Side-chain swaps in a minibinder against a DUF3168 domain-containing protein

Target, a DUF3168 domain-containing protein: MTKQELSSLLKSLGVPVNEGITSDKNTNEYPRIVFWPYLEEDEMASGNEYQNVVTYQISFFARTPQHDKYKELRKKLREQGIHPKFQHEYVEKDPVFSKTWHTYFSVDVIEDV

Starting binder: GDPRLSERERREIADELMRFFNKAAYEYGLEIGNDEAVEEALRKIQRFFKKYVKSTDLKKTRRELEKVKRELRRIFEAAQ

Modelled complex:
């Protein structure tokens, strides 16, 4: 899948989606998604063309485990043939008001060079 | 042949570092996407992977992985 396809898929959930890890917009909105690249590899494709494979982490934050929007995200990824290994962690950011669940996984994106 | 690390070895190193990063951010009460310390940590991770992609030496790469983990801890500790 391309980066544009990934971004469109994430935004189709109707929740705030931010690329990168420094954003002060929607910081109190739940559920929300942040995605960012962490690994880039050049692949030699058959023939004379190179492909650049970029691995993104997608972080989904919600107030409850197994949120309906997480289930929708999983379903949309499955429809694209993507079956990631999801990690689910509890993150206590504000123990007086609420608890936050962090669900994260990785997706490979192909970029033309 | 290709002397670079195998795909399995690269995958294991990447998975280990990303699990460590995500757990360490939680340990220090930092939120991915909202903290500058997390952004600094991400840049260190990206630098490590850029170098590791061309590695031919698993033992050296694992030593560098442990150094990056210590750097991440120092970054997160300083942010408290």
């Amino acid at each position: 899948m391309t980066k544009q396809e990934l971004s469109s898929l994430l935004k189709s959930l109707g929740v705030p989606v931010n690329e990168g890890i420094t954003s002060d917009k929607n910081t109190n909105e739940y559920p929300r998604i942040v995605f960012w690249p962490y690994l880039e590899e050049d692949e030699m494709a058959s023939g004379n063309e190179y492909q650049n494979v970029v691995t993104y982490q997608i972080s989904f934050f919600a107030r409850t485990p197994q949120h309906d929007k997480y289930k929708e995200l999983r379903k949309k990824l499955r429809e694209q043939g993507i079956h990631p290994k999801f990690q689910h962690e509890y993150v206590e950011k504000d123990p007086v008001f609420s608890k936050t669940w962090h669900t994260y996984f990785s997706v490979d994106v192909i970029e033309d060079v | 042949g290709d002397p670079r690390l195998s795909e399995r070895e690269r995958r294991e190193i990447a998975d280990e570092l990303m699990r460590f990063f995500n757990k360490a951010a939680y340990e220090y009460g930092l939120e991915i996407g909202n903290d500058e310390a997390v952004e600094e940590a991400l840049r260190k991770i990206q630098r490590f992977f850029k170098k590791y992609v061309k590695s031919t030496d698993l033992k050296k790469t694992r030593r560098e992985l442990e150094k990056v983990k210590r750097e991440l801890r120092r970054i997160f500790e300083a942010a408290q």

All structures and effects described here were computed, and none was measured by experiment.

1. Glutamine in place of Leu42, in the binder's second helix, was predicted to strengthen binding greatly. Both side chains lay against target Ile21 and Trp36, but the first helix gained contacts: binder Met18 with target Gln57, Asn22 with His102, and Tyr26 with Glu89. The polar, more flexible glutamine may have let the binder settle more closely. The swap was carried forward.

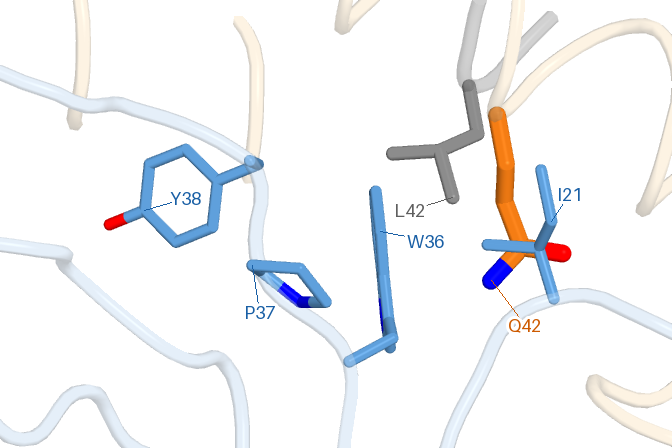
Glutamine (orange) in place of Leu42 (gray), with target Ile21, Trp36, Pro37 and Tyr38 in blue. In every panel, a dashed line is a polar contact in that particular model; the text counts only contacts that most of the models share.

2. Proline in place of Glu36 and arginine in place of Lys50, both in the second helix, left predicted binding about the same. Before and after, position 36 only grazed target Ser23 and position 50 had no lasting partner, which probably explained the tolerance. Neither swap was kept.

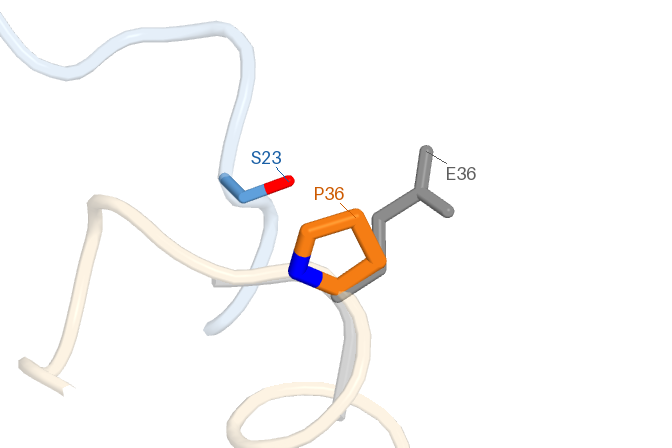
Proline in place of Glu36, near target Ser23.

3. With glycine in place of Met18 and leucine in place of Glu31, the modelled interface deteriorated sharply, and the binder could not be placed reliably. Met18 had rested on target Trp36, Tyr38 and Gln57. Glu31, in the loop between the helices, had formed a salt bridge with target Arg32 and hydrogen bonds with Tyr30 and Thr100. Losing either the packing or the charge could have been responsible.

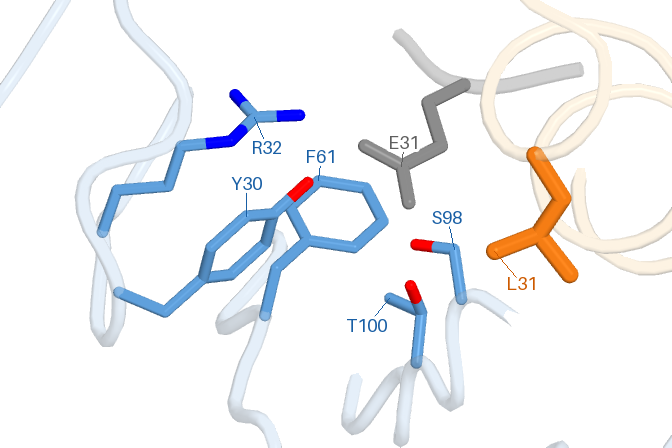
Leucine in place of Glu31, laid onto the earlier pose beside target Tyr30, Arg32, Phe61 and Thr100.

4. Alanine in place of Arg10 and serine in place of Asn22 made predicted binding much weaker, and no dependable pose emerged. Alanine could not reproduce the salt bridge to target Glu41, while serine may have been too short to match asparagine's hydrogen bond to target Gln57 and packing against His102 and Tyr104. The effects of these first-helix swaps could not be separated.

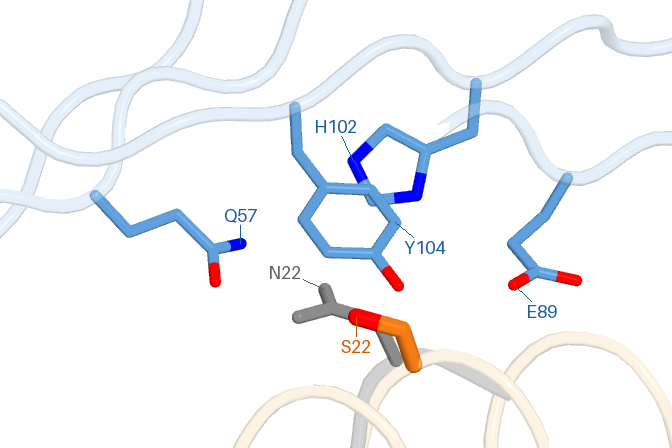
Serine in place of Asn22, laid onto the earlier pose beside target Gln57, His102 and Tyr104.

5. The design with valine in place of Ile32 and alanine in place of Gln46 had a weaker modelled interaction. In the loop, valine still met target Val34 but lost Phe61 and a backbone hydrogen bond to Arg32. In the second helix, alanine gave up a hydrogen bond to the backbone of target Pro37. Either shortened side chain could have loosened the fit.

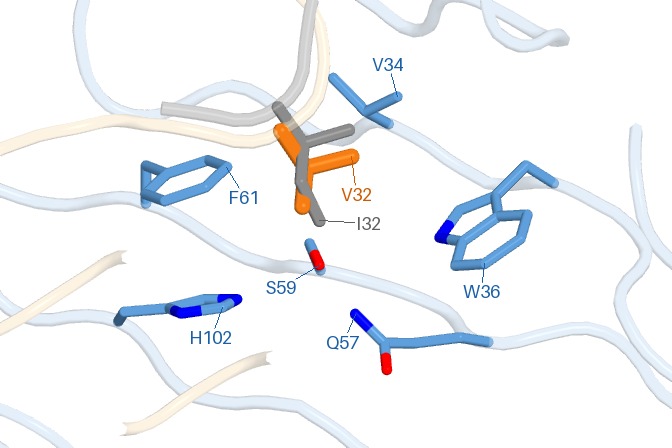
Valine in place of Ile32, with target Val34, Trp36 and Phe61.

6. Arginine in place of Asn22 was predicted to weaken binding severely. It retained the hydrogen bond to target Gln57 and the contact with Tyr104, but no longer lay against His102. Since this swap came alone, it suggested that this patch of the target's strands suited a compact, neutral amide better than a long, charged side chain.

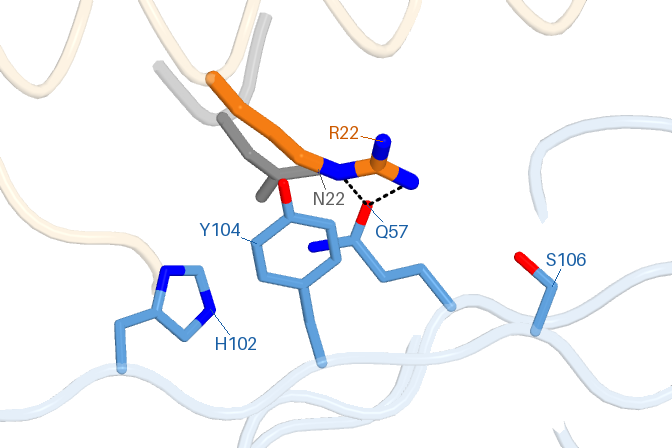
Arginine in place of Asn22, with target Gln57, His102, Tyr104 and Ser106.

7. Proline in place of Phe21, together with methionine in place of Asn22, made the modelled interaction far weaker and left the binder's position uncertain. The swaps removed an aromatic ring from target Trp36 and an amide from target Gln57. Proline may also have distorted the first helix, because it lacks a backbone amide hydrogen.

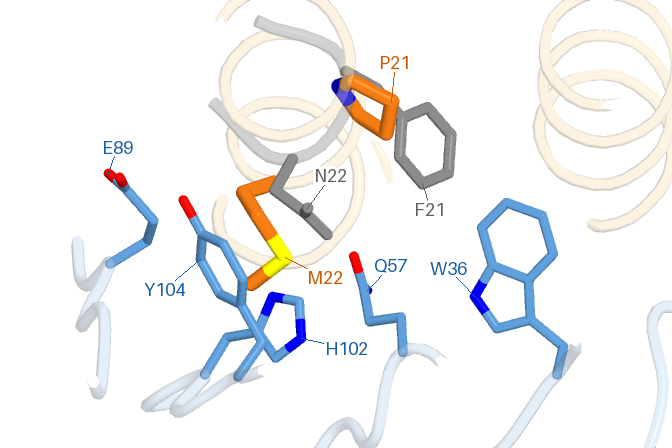
Proline in place of Phe21 and methionine in place of Asn22, laid onto the earlier pose beside target Trp36, Gln57 and Tyr104.

8. Histidine in place of Asp35 made no appreciable difference to predicted binding and was not retained. This loop aspartate had only brushed target Ser23, and histidine found no regular partner, so the negative charge appeared dispensable.

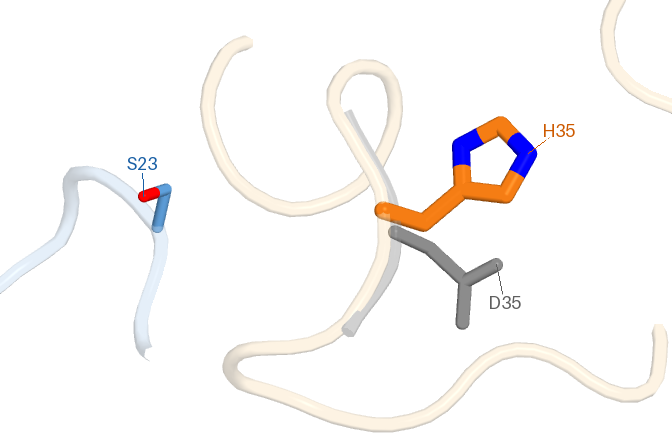
Histidine in place of Asp35, near target Ser23.

9. With tyrosine in place of Met18 and aspartate in place of Tyr28, both in the first helix, the modelled interface deteriorated greatly. Position 18 exchanged target Trp36 for Tyr104, while position 28 remained peripheral. The binder shifted, bringing its Glu27 near the like charge of target Glu89 and breaking the hydrogen bond from its Glu31 to target Tyr30. The bulky ring at position 18 was a plausible cause, although it was not tested alone.

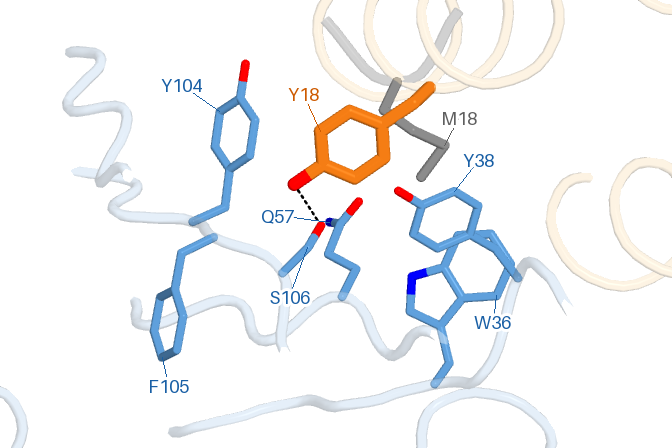
Tyrosine in place of Met18, with target Trp36, Tyr38, Gln57 and Tyr104.

10. Alanine in place of Asn34 left the modelled interaction essentially unchanged. The asparagine had skimmed several target residues, including Lys25, Tyr30 and Arg32, whereas alanine sat against Thr27. Those light loop contacts apparently contributed little, and the swap was set aside.

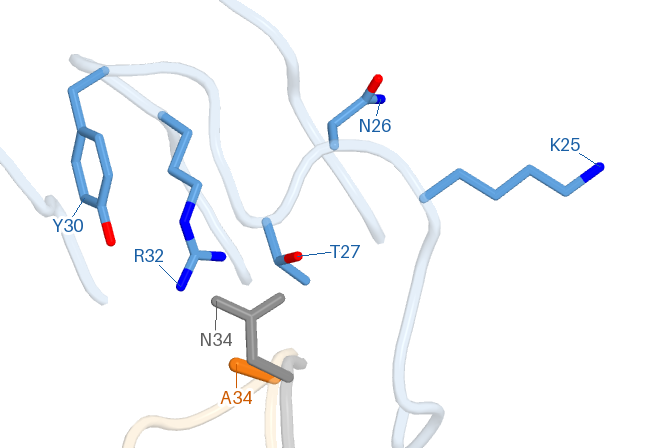
Alanine in place of Asn34, with target Lys25, Thr27, Tyr30 and Arg32.

11. Lysine in place of Arg19, in the first helix, gave much the same predicted binding. Both residues were positively charged and made only glancing contact with target Gln87 and Tyr104. The best design so far still carried just the Gln42 swap.

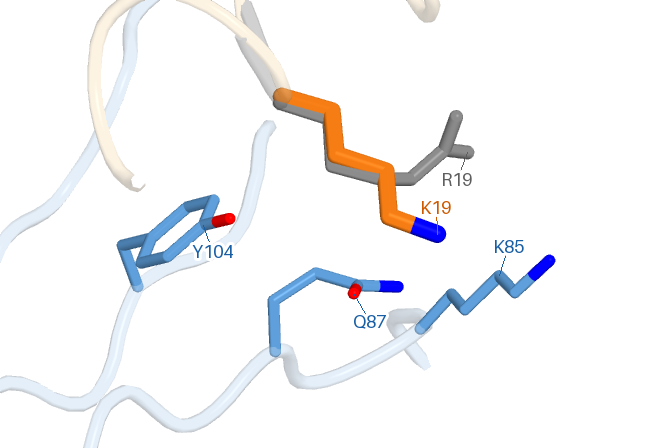
Lysine in place of Arg19, with target Lys85, Gln87 and Tyr104.

12. With histidine in place of Lys23 and serine in place of Glu27, the modelled interface held level. The original first-helix residues had scarcely reached target Glu89 and Lys93, respectively. Binder Gln42 gained a hydrogen bond to the backbone of target Gly20, perhaps offsetting contacts lost by binder Tyr26, Glu31 and Ile32. Neither swap was adopted.

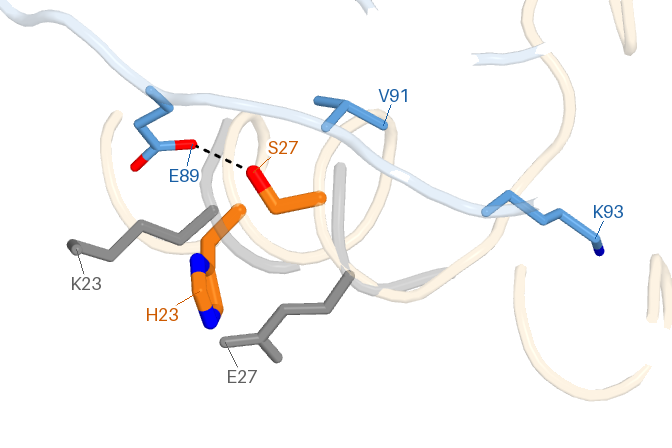
Histidine in place of Lys23 and serine in place of Glu27, with target Glu89, Val91 and Lys93.

13. Phenylalanine in place of Gln42 was predicted to weaken binding greatly. The ring still met target Ile21 and Trp36, but binder Phe21 lost contact with target Trp36, Ile32 with Val34, and Arg43 with Ile21. Together with the leucine result, this suggested that letting neighbours pack mattered more here than hydrophobicity.

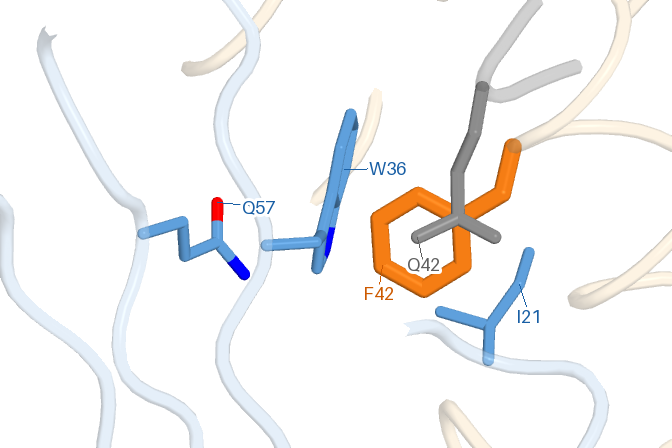
Phenylalanine in place of Gln42, with target Ile21, Trp36 and Gln57.

14. With alanine in place of Tyr26 and arginine in place of Asn34, the modelled interface improved. Alanine stayed against target Glu89 but gave up tyrosine's packing with Tyr90 and Val91 and its hydrogen bond to the Val91 backbone. Arginine lay along target Lys25 and Thr27 despite the nearby positive charge of Lys93, and binder Glu31 gained packing against target Tyr30. A better-seated loop may have helped, but neither swap could be credited alone. Both were carried forward.

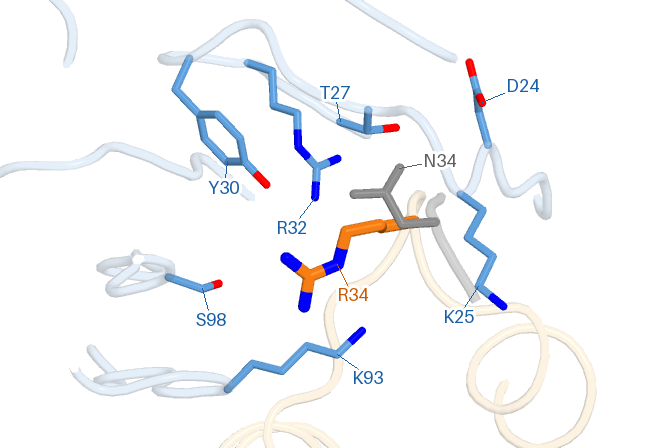
Arginine in place of Asn34, with target Lys25, Thr27, Tyr30 and Lys93.

15. Valine in place of Ala26 and alanine in place of Gln46 made predicted binding weaker than in the best design so far. Valine added contact with target Val91, while alanine lost target Ile21 and the hydrogen bond to the Pro37 backbone. This second setback involving Ala46 pointed toward that swap without isolating it.

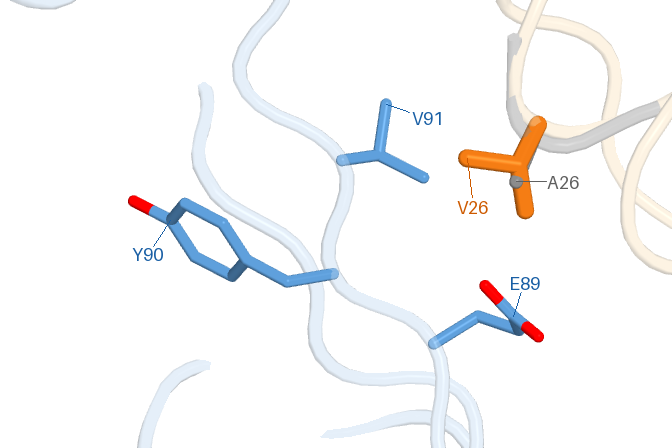
Valine in place of Ala26, with target Glu89, Tyr90 and Val91.

16. Lysine in place of Arg34 and glutamine in place of Glu39 had little net effect on the modelled interaction. Lysine formed hydrogen bonds with target Asn28 and Tyr30 but approached the like charge of Arg63. In the second helix, glutamine preserved contact with target Ile21 and Thr22 and a hydrogen bond to Ser23, though not the one to its backbone. The pair was not kept.

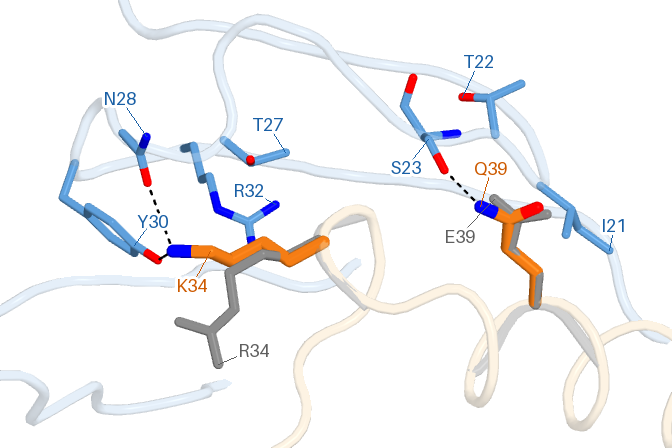
Lysine in place of Arg34 and glutamine in place of Glu39, with target Ile21, Ser23, Asn28 and Tyr30.

17. Alanine in place of Phe49, in the second helix, left predicted binding about level and was not adopted. Most of the packing against target Tyr38 and Leu39 disappeared with the ring. A new salt bridge from binder Arg11 to target Asp108, and contact between binder Tyr52 and target Leu39, may have compensated.

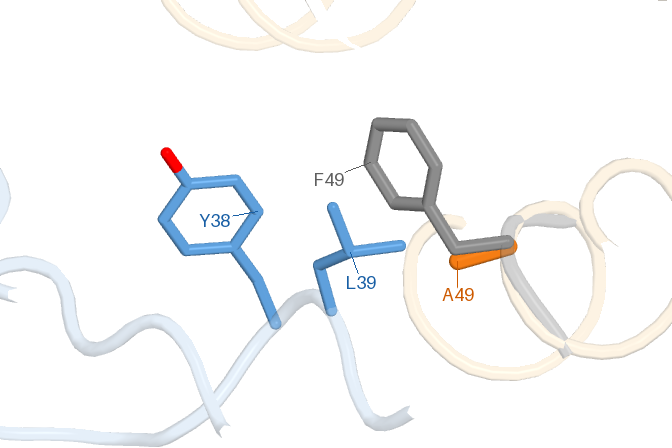
Alanine in place of Phe49, with target Tyr38 and Leu39.

18. With methionine in place of Gln46, the modelled interface was comparable. Packing against target Trp36 replaced the Ile21 contact and the hydrogen bond to the Pro37 backbone. That bond thus seemed replaceable when the side chain, unlike alanine, was long enough to pack against the target. Glutamine stayed.

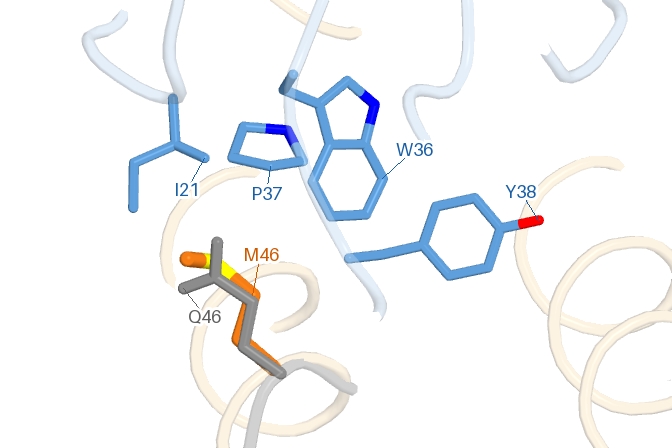
Methionine in place of Gln46, with target Ile21, Trp36, Pro37 and Tyr38.

19. Histidine in place of Arg34 brought no clear change in predicted binding. It rested against target Asn26, Tyr30 and Arg32 and formed a hydrogen bond to the Thr27 backbone, apparently an even exchange for arginine's contacts. Arginine was retained.

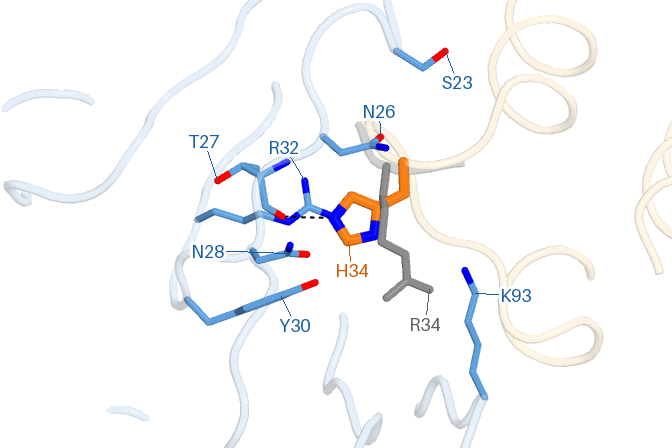
Histidine in place of Arg34, with target Asn26, Thr27, Tyr30 and Arg32.

Design 14 was the best overall. It combined Ala26, Arg34 and Gln42, and its predicted binding was far stronger than that of the starting binder.

Final binder: GDPRLSERERREIADELMRFFNKAAAEYGLEIGRDEAVEEAQRKIQRFFKKYVKSTDLKKTRRELEKVKRELRRIFEAAQ

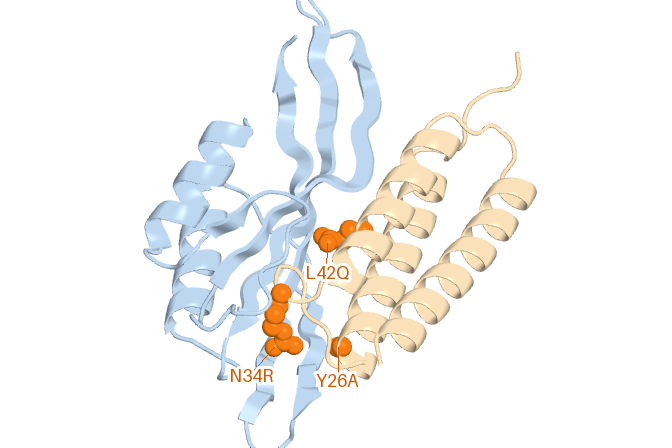
The final complex, with the target pale blue, the binder pale orange and the side chains that differ from the start as orange spheres.

The predictions favored a binder that covered target Trp36 and its neighbours with hydrophobic Met18, Phe21 and Ile32, and offered acidic Glu31 to target Arg32, Tyr30 and Thr100, although these binder positions were changed only in paired swaps. The clearest preferences were for two neutral amides: Asn22 against target Gln57, His102 and Tyr104, and Gln42 against target Ile21 and Trp36. A long side chain, glutamine or methionine, suited binder position 46. Alanine at 26 was favored together with arginine at 34, while positions 19, 34, 35 and 49 tolerated single swaps.

The changes most clearly disfavored in the binder were arginine at 22 and leucine or phenylalanine at 42. Paired swaps also argued, less directly, against glycine or tyrosine at 18, proline at 21, alanine at 46, and removal of the salt bridge between binder Arg10 and target Glu41.